Substitutions in a minibinder against a DUF5615 domain-containing protein

The target was a DUF5615 domain-containing protein from Bacteria candidate phyla.

Target sequence: MKAIEMKFLLDENVAKSVAQGLREADFTVFHILDIGLVGATDEKVFAFAREKKLIIITHDKDFSNLIRFPLRKHYGVIILRLSNQTPPNVIFYLRRFLAARKNIKSKLVILSEGGARIIT

Starting binder: QPPEGPIVEVSYEEAEDIIDSILEGVEKSPEEIEELRNRFLFSIFFVLADNPGKTAEELKKKLKKLYKKDPEAFEEYMKEWFENPPPLQ

The two are predicted to dock like this:
Amino acid sequence: MKAIEMKFLLDENVAKSVAQGLREADFTVFHILDIGLVGATDEKVFAFAREKKLIIITHDKDFSNLIRFPLRKHYGVIILRLSNQTPPNVIFYLRRFLAARKNIKSKLVILSEGGARIIT
Amino acid sequence: QPPEGPIVEVSYEEAEDIIDSILEGVEKSPEEIEELRNRFLFSIFFVLADNPGKTAEELKKKLKKLYKKDPEAFEEYMKEWFENPPPLQ
């Protein structure tokens, strides 16, 4: 029930099968490719996610730039730093991380197989 | 199934304090200082999280001394750390 309140926007560098894996876990997930933002700047992706109250999931470490993407201006950013970037592995670690969470508003999450860092 | 690794929370304020301390008294233009500050902000979060047994104060003192000793080597270290961070464990 509470997981339904978190909605995600997957950046174009995240496989679409990851979106499907998260939807199978009852998350609301959008992908850049499905909403017509292909080739948009990181700033446009950020603004869209902010407007629609979406959590960004990306492999792009540039979203960790706290000057360009201030914590107080977003609903969450998850940066994937997994050594195994195959979709099943990505889905596993995302689902495990999200299972214990109600929201990550204004938090930057750096997620790896060895754990997570949450910048507040 | 592997055990879940640690979840490490780092405050933005802690990271800013360490970076400001490292850059205290550095003879560079304000624009150069701000650019360095922004670059270090990401890497310091990883260093803090990767050293859970160390206090922020211990790391601050160590990093400040390293920066003053060899600024170019320190900057390359932080760049390398950002690009190839060690595992969280």
């Amino acid at each position: 029930m509470k997981a339904i309140e978190m909605k995600f926007l997957l950046d174009e560098n995240v496989a679409k099968s990851v979106a499907q894996g998260l939807r199978e876990a009852d998350f609301t997930v959008f992908h850049i490719l499905d909403i017509g933002l292909v080739g948009a700047t990181d700033e446009k992706v950020f603004a869209f996610a902010r407007e629609k109250k979406l959590i960004i999931i990306t492999h792009d470490k540039d979203f960790s730039n706290l000057i360009r993407f201030p914590l107080r201006k977003h609903y969450g950013v998850i940066i994937l730093r997994l050594s195994n970037q195959t979709p099943p592995n990505v889905i596993f670690y995302l689902r495990r991380f999200l299972a214990a969470r109600k929201n990550i508003k204004s938090k930057l999450v750096i997620l790896s197989e060895g754990g997570a860092r949450i910048i507040t | 199934q592997p055990p879940e690794g640690p979840i490490v929370e780092v405050s933005y304020e802690e990271a800013e304090d360490i970076i400001d301390s490292i850059l205290e008294g550095v003879e560079k233009s304000p624009e150069e200082i701000e650019e360095l500050r922004n670059r270090f902000l990401f890497s310091i979060f990883f260093v803090l999280a990767d050293n859970p047994g160390k206090t922020a104060e211990e790391l601050k003192k160590k990093l400040k001394k390293l920066y003053k000793k060899d600024p170019e080597a320190f900057e390359e270290y932080m760049k390398e750390w950002f690009e190839n961070p060690p595992p969280l464990q």

All structures and outcomes here were computed, so every gain or loss is a prediction and not a measured affinity.

1. The first variant combined E83F and L88Q in the binder's C-terminal loop, where Glu83 grazed target Lys61 and Leu88 lay against target Gly115, Ala116 and Arg117. The pair was predicted to impair binding, and the starting design remained the incumbent. The variant could not be placed reliably, so its contacts were unknown, though polar glutamine may have replaced leucine's nonpolar packing poorly.

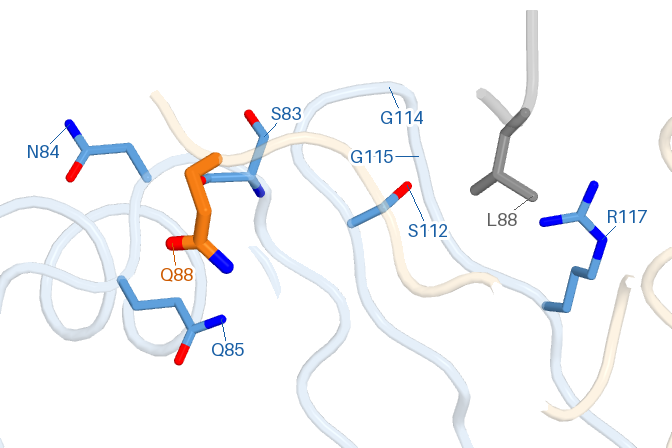
L88Q overlaid on the earlier pose near target Gly115 and Arg117, with the old side chain gray, the new one orange and target residues blue. Dashes in these pictures mark polar contacts in a single prediction; the discussion ignores those that don't recur across predictions.

2. F42M and A49D altered the binder's second helix, where Phe42 contacted target Ser64 and Asn65, and Ala49 met target Arg117. Predicted binding was about unchanged, and neither was kept. The pose was too uncertain to show whether the aspartate paired with the arginine.

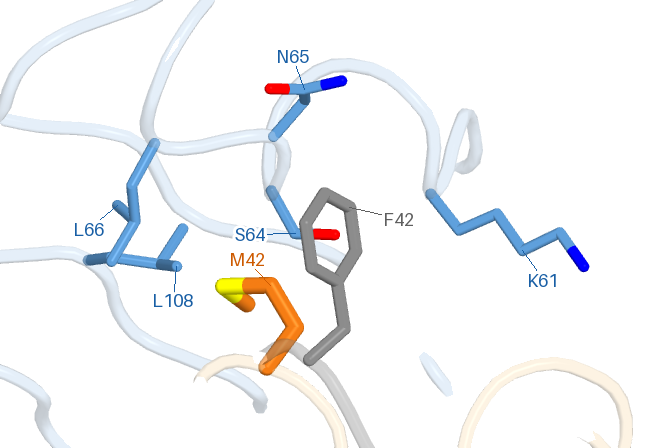
F42M near target Ser64, Asn65 and Leu108.

3. F42M was next paired with Y12Q, replacing a first-helix tyrosine that rested on target Leu66 and Leu71. The result was a predicted gain, and this variant became the incumbent. Gln12 retained the Leu66 contact and made a backbone hydrogen bond with target Thr120, while Met42 touched target Ser64 and Leu108. Flexible side chains may have fitted better than rings, although neither substitution was tested alone.

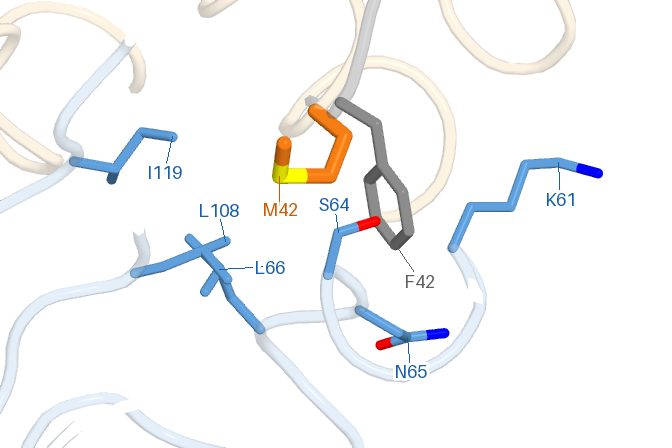
F42M among target Ser64, Leu66, Leu108 and Ile119.

4. V8D changed a binder strand residue whose backbone bonded to target Ala116 and Ile118, and F45I changed a second-helix residue touching target Leu66 and Ile119. The model found no appreciable difference, so the incumbent stood. Asp8 preserved the backbone bonds, and Ile45 also reached target Ser64, Leu108 and Ile110. Losing the salt bridge from binder Asp50 to target Arg117 and the Gln12 backbone bond may have offset that packing.

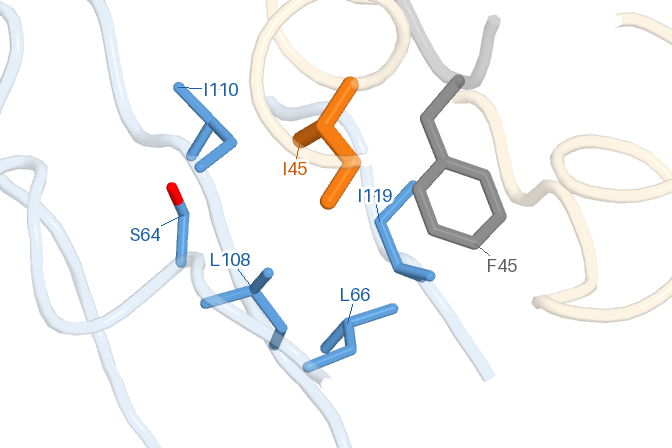
F45I beside target Leu66, Leu108, Ile110 and Ile119.

5. E9I replaced a strand glutamate lying on target Ile118, and N38R a second-helix asparagine against target Ile67. The combination was computed to be unfavorable and was dropped. Both contacts survived, but binder Asp50 and Pro86 lost their bonds to target Arg117. Removing an acid while adding a base may also have suited this lysine- and arginine-rich surface poorly.

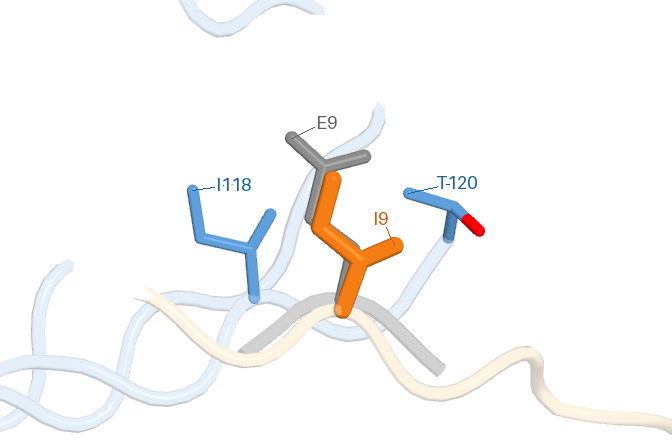
E9I next to target Ile118 and Thr120.

6. V47I and E76K, in the binder's second and fourth helices, involved residues with no consistent target contact. This variant was more likely to bind, by the model, and became the incumbent. The new residues also stayed off the target, and binder Gln12 lost its backbone bond to target Thr120. The contacts did not explain the gain, which may have arisen within the binder's fold.

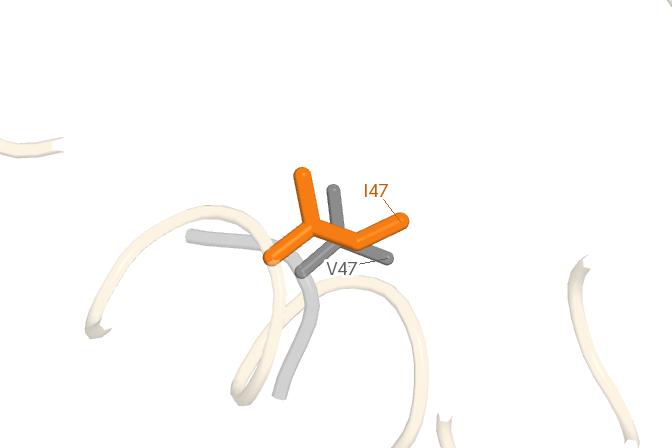
V47I, with no target residue close enough to draw.

7. N38M altered the binder's contact with target Ile67, while L88K replaced the leucine covering target Gly114 through Arg117. These substitutions were expected to reduce affinity and were discarded. Met38 still met Ile67, but the pose shifted and Lys88 sat near target Arg81. Repulsion between those positive charges, along with the missing leucine packing, was a plausible cause.

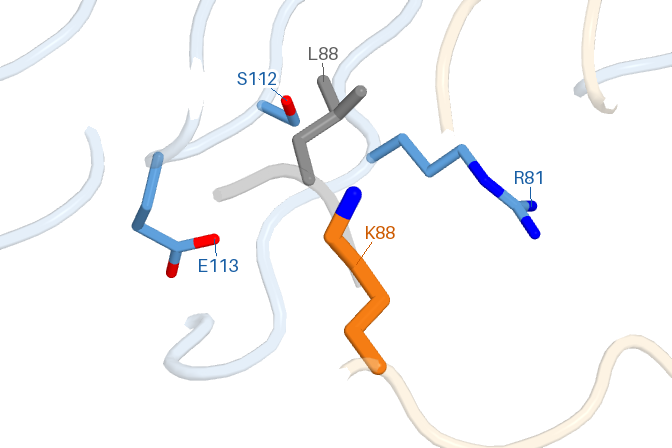
L88K near target Arg81, Ser112 and Glu113, with the old binder overlaid on the new pose.

8. S11T changed a strand residue that only brushed target Thr120, and L41F enlarged a second-helix residue contacting target Leu66. A predicted loss left the incumbent in place. Thr11 remained peripheral, while Phe41 additionally reached target Ile119 and binder Phe46 met target Arg81. The added contacts offered no clear explanation for the loss.

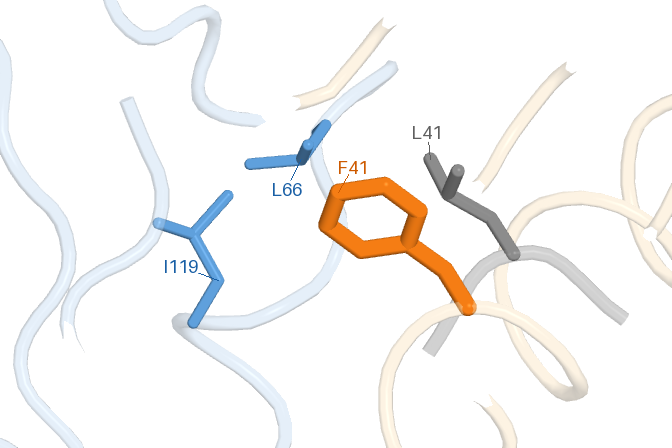
L41F against target Leu66 and Ile119.

9. G5S replaced a loop glycine in light contact with target Arg96, Gly114 and Gly115, and V8I enlarged the valine paired with target Ala116 and Ile118. Together they were predicted to impair binding severely and were rejected. Ser5 hydrogen-bonded to target Arg96 and the Glu113 backbone, and Ile8 kept the strand pairing while touching target Arg117. However, binder Glu4 left Arg96 and binder Ile7 left Ala116, suggesting that the loop may have needed glycine's backbone freedom.

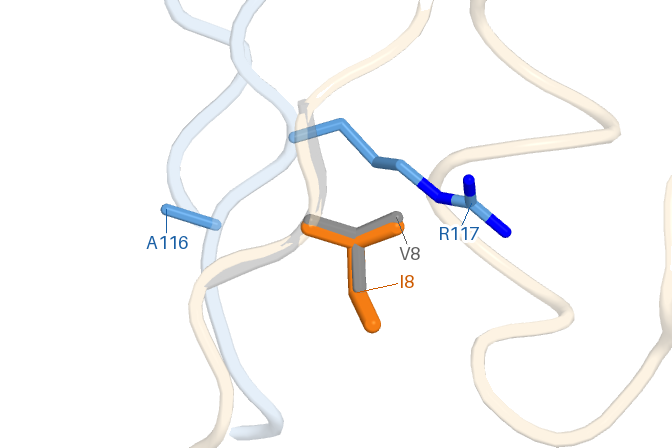
V8I beside target Ala116 and Arg117.

10. M42F restored the ring where methionine touched target Ser64 and Leu108, and A49S added a hydroxyl to the alanine against target Arg117. The variant was less likely to bind, by the model, and was set aside. Phe42 exchanged Leu108 for target Ile110, Ser49 hydrogen-bonded to Arg117, and binder Glu4 lost target Arg96. This was consistent with a preference for methionine, though A49S could also have contributed.

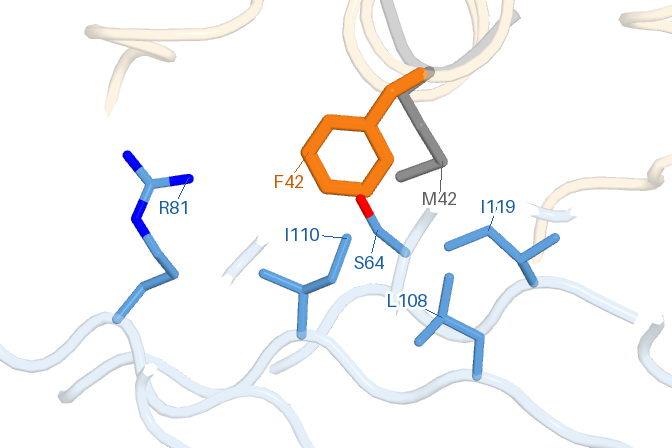
M42F among target Ser64, Leu108 and Ile110.

11. Q12W put a large ring where glutamine touched target Leu66 and Leu71, and L88S shortened the leucine lying along target Gly114 through Arg117. The predicted loss was large, and neither was retained. No dependable pose emerged. Crowding by tryptophan or the loss of leucine's nonpolar surface could have been responsible.

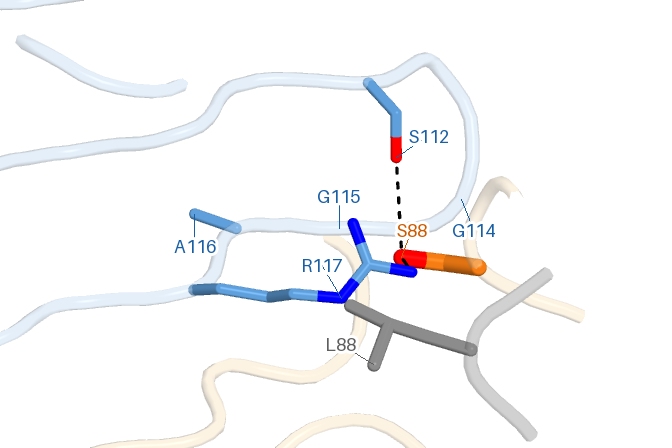
L88S near target Gly114, Gly115, Ala116 and Arg117.

12. Q12Y returned tyrosine to the site by target Leu66 and Leu71, while F45Y extended a ring that now lay on target Arg117, Ile118 and Ile119. The pair was computed to be strongly unfavorable, so the incumbent held. Tyr12 touched both leucines and made a backbone bond with target Thr120. Tyr45 hydrogen-bonded to target Ser64 amid Leu66, Leu108, Ile110 and Ile119. Burying its bulk and hydroxyl in that mostly nonpolar patch may have cost more than the bonds returned.

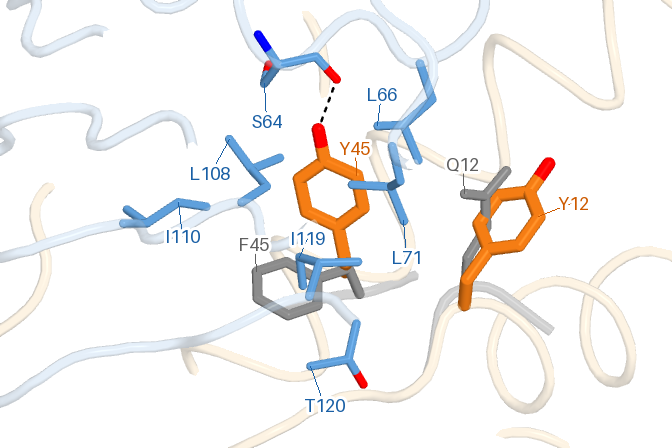
F45Y and Q12Y near target Ser64, Leu66, Leu71 and Ile119.

13. E4V and P86G changed loops at opposite ends of the binder, where Glu4 leaned on target Arg96 and the Pro86 backbone bonded to target Arg117. They were expected to reduce affinity and were dropped. Val4 still met Arg96, but Gly86 made no lasting contact, the pose moved, and binder Met42 left target Ser64 and Leu108. Exchanging rigid proline for glycine may have loosened the tail.

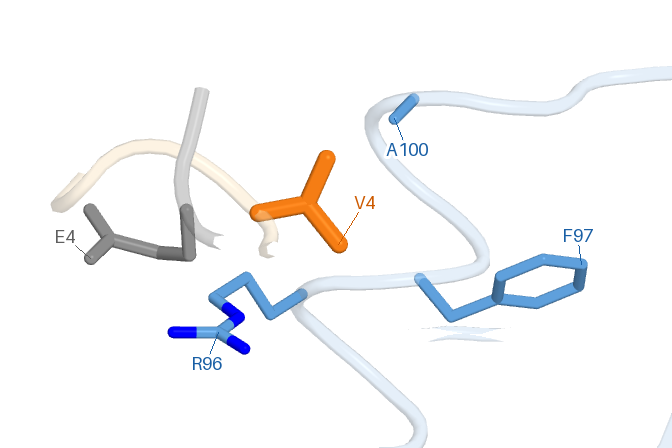
E4V near target Arg96, Phe97 and Ala100.

14. S11P replaced the strand serine at the fringe of target Thr120, and A49V enlarged the alanine against target Arg117. The outcome was a predicted loss, and the incumbent stayed. Unchanged contacts left the cause open. Proline might have strained the strand, or branched valine might have suited the helix less well than alanine.

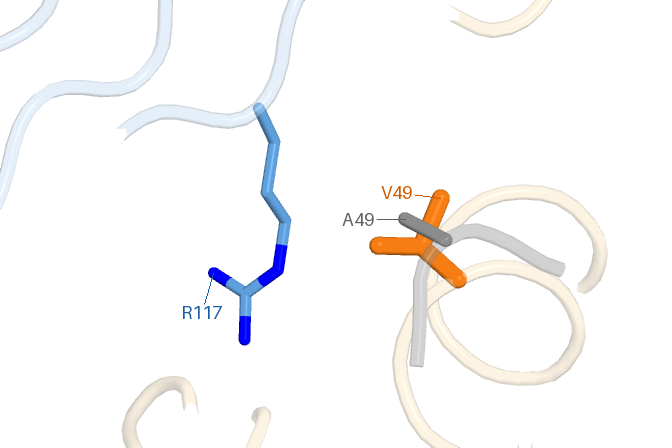
A49V against target Arg117.

15. F40Y altered a second-helix residue without regular target contact, and F45A removed the ring lying on target Arg117, Ile118 and Ile119. This variant was predicted to improve binding and became the incumbent. Tyr40 stayed off the target, and Ala45 only grazed Ile119. Binder Val10 gained packing against Ile119, and both Val10 and Gln12 gained backbone bonds to target Thr120. Removing the ring may have let the strand settle closer, though a contribution from F40Y could not be excluded.

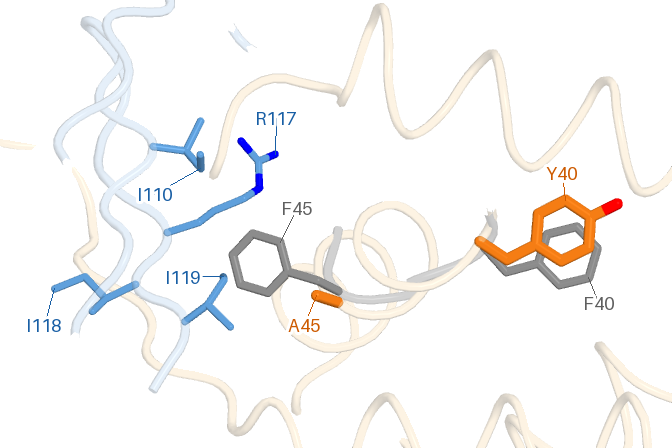
F45A and F40Y, with target Ile110, Arg117, Ile118 and Ile119.

16. E9D shortened the glutamate on target Ile118, and N84D added charge to a loop residue just touching target Arg81. The substitutions were computed to be unfavorable and were not adopted. Asp84 remained marginal, while Asp9 formed a salt bridge with target Arg101 but gave up Ile118. The negative charge apparently did not make up for glutamate's length, although N84D might also have mattered.

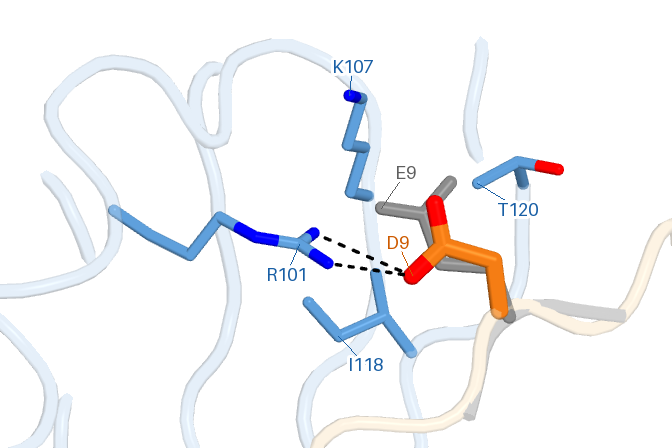
E9D among target Arg101, Lys107 and Ile118.

17. G5D replaced the loop glycine near target Arg96, Gly114 and Gly115, while E9A truncated the glutamate on target Ile118. The variant was much less likely to bind, by the model, and was rejected. Asp5 formed a salt bridge with Arg96, but binder Glu4 lost its contact there, as it had alongside G5S. Ala9 scarcely reached Ile118. Both a disturbed loop and reduced strand packing were plausible causes.

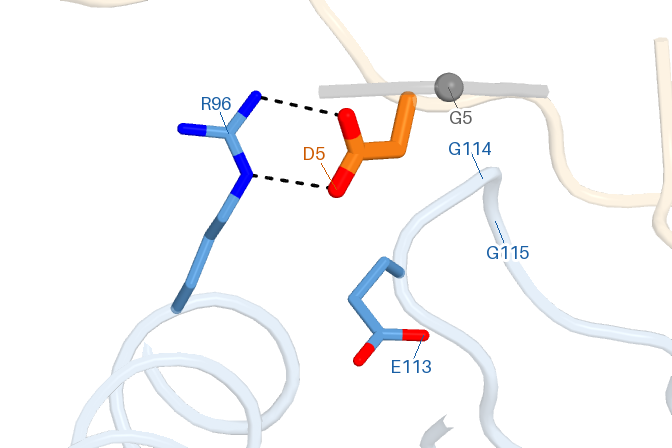
G5D near target Arg96, Gly114 and Gly115.

18. I7L changed the strand isoleucine nestled against target Phe97, Ala116 and Ile118, and E9K reversed the charge of another residue on Ile118. They were expected to reduce affinity sharply, and the incumbent remained. Leu7 kept only Ala116, Lys9 hardly contacted Ile118, and binder Pro2 and Phe82 lost backbone bonds to target Arg96 and Arg81, respectively. Leucine's different branching probably fitted poorly, and lysine may have been repelled by target Arg101 and Lys107.

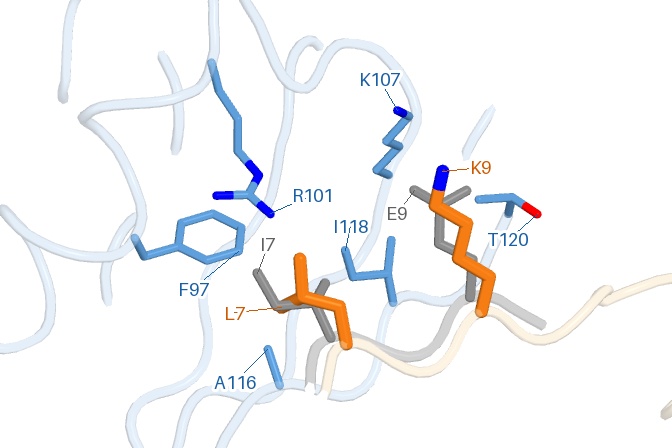
I7L and E9K near target Phe97, Arg101, Lys107 and Ile118.

19. E4P replaced the loop glutamate resting on target Arg96, and S43G changed a second-helix serine with no persistent target contact. The pair was expected to enhance affinity, and both were kept. Pro4 still lay on Arg96, and Gly43 stayed off the target. Binder Trp81 gained contact with target Ser64, and binder Phe82 with target Ile79 and Arg81. Proline may have steadied the N-terminal loop, or glycine may have made room for the tail's rings.

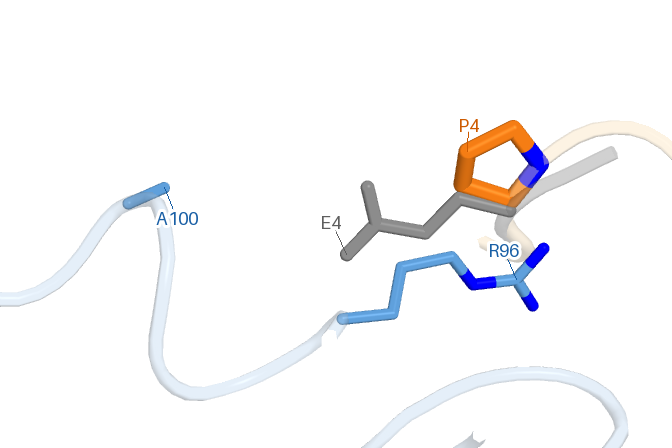
E4P beside target Arg96 and Ala100.

Variant 19 was the best design overall, carrying E4P, Y12Q, F40Y, F42M, S43G, F45A, V47I and E76K. It was predicted to bind far better than the starting design, with a confidently modelled interface.

Final binder: QPPPGPIVEVSQEEAEDIIDSILEGVEKSPEEIEELRNRYLMGIAFILADNPGKTAEELKKKLKKLYKKDPEAFEKYMKEWFENPPPLQ

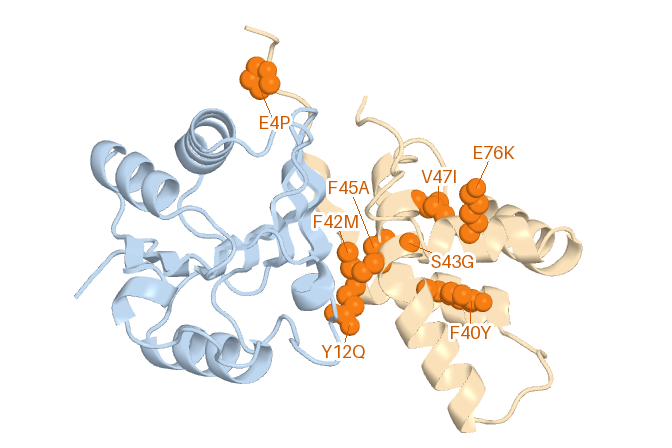
The final complex, with the target pale blue, the binder pale orange and side chains that differ from the start as orange spheres.

For this target, the predictions favored a binder whose backbone, from Pro6 to Gln12, paired with target Ala116, Ile118 and Thr120. Along that stretch they favored branched, nonpolar Ile7 against target Phe97 and Ile118, and long, acidic Glu9, which finally both covered Ile118 and formed salt bridges with target Arg101 and Lys107. Ahead of it, binder Pro4 rested on target Arg96, followed by flexible Gly5.

In the binder's second helix, the predictions favored moderate nonpolar side chains: Leu41 on target Leu66, and Met42 against target Leu108, Ile110 and Ile119. Small alanines suited positions 45 and 49, while Phe46 and acidic Asp50 engaged target Arg117. In the tail, the rings of Trp81 and Phe82 covered target Ser64, Ile110, Ile79 and Arg81, and Glu83 paired with target Lys61.

The predictions argued against replacing binder Gly5, Ile7 or Glu9, putting large rings at position 12 or tyrosine at 45, and introducing positive charge beside the target's basic residues. Polar replacements for Leu88 also accompanied predicted losses, although that leucine was not among the final contacts. A new hydrogen bond or salt bridge often came with a predicted loss when existing packing was disturbed. Because substitutions were always paired, each single-position preference remained an inference.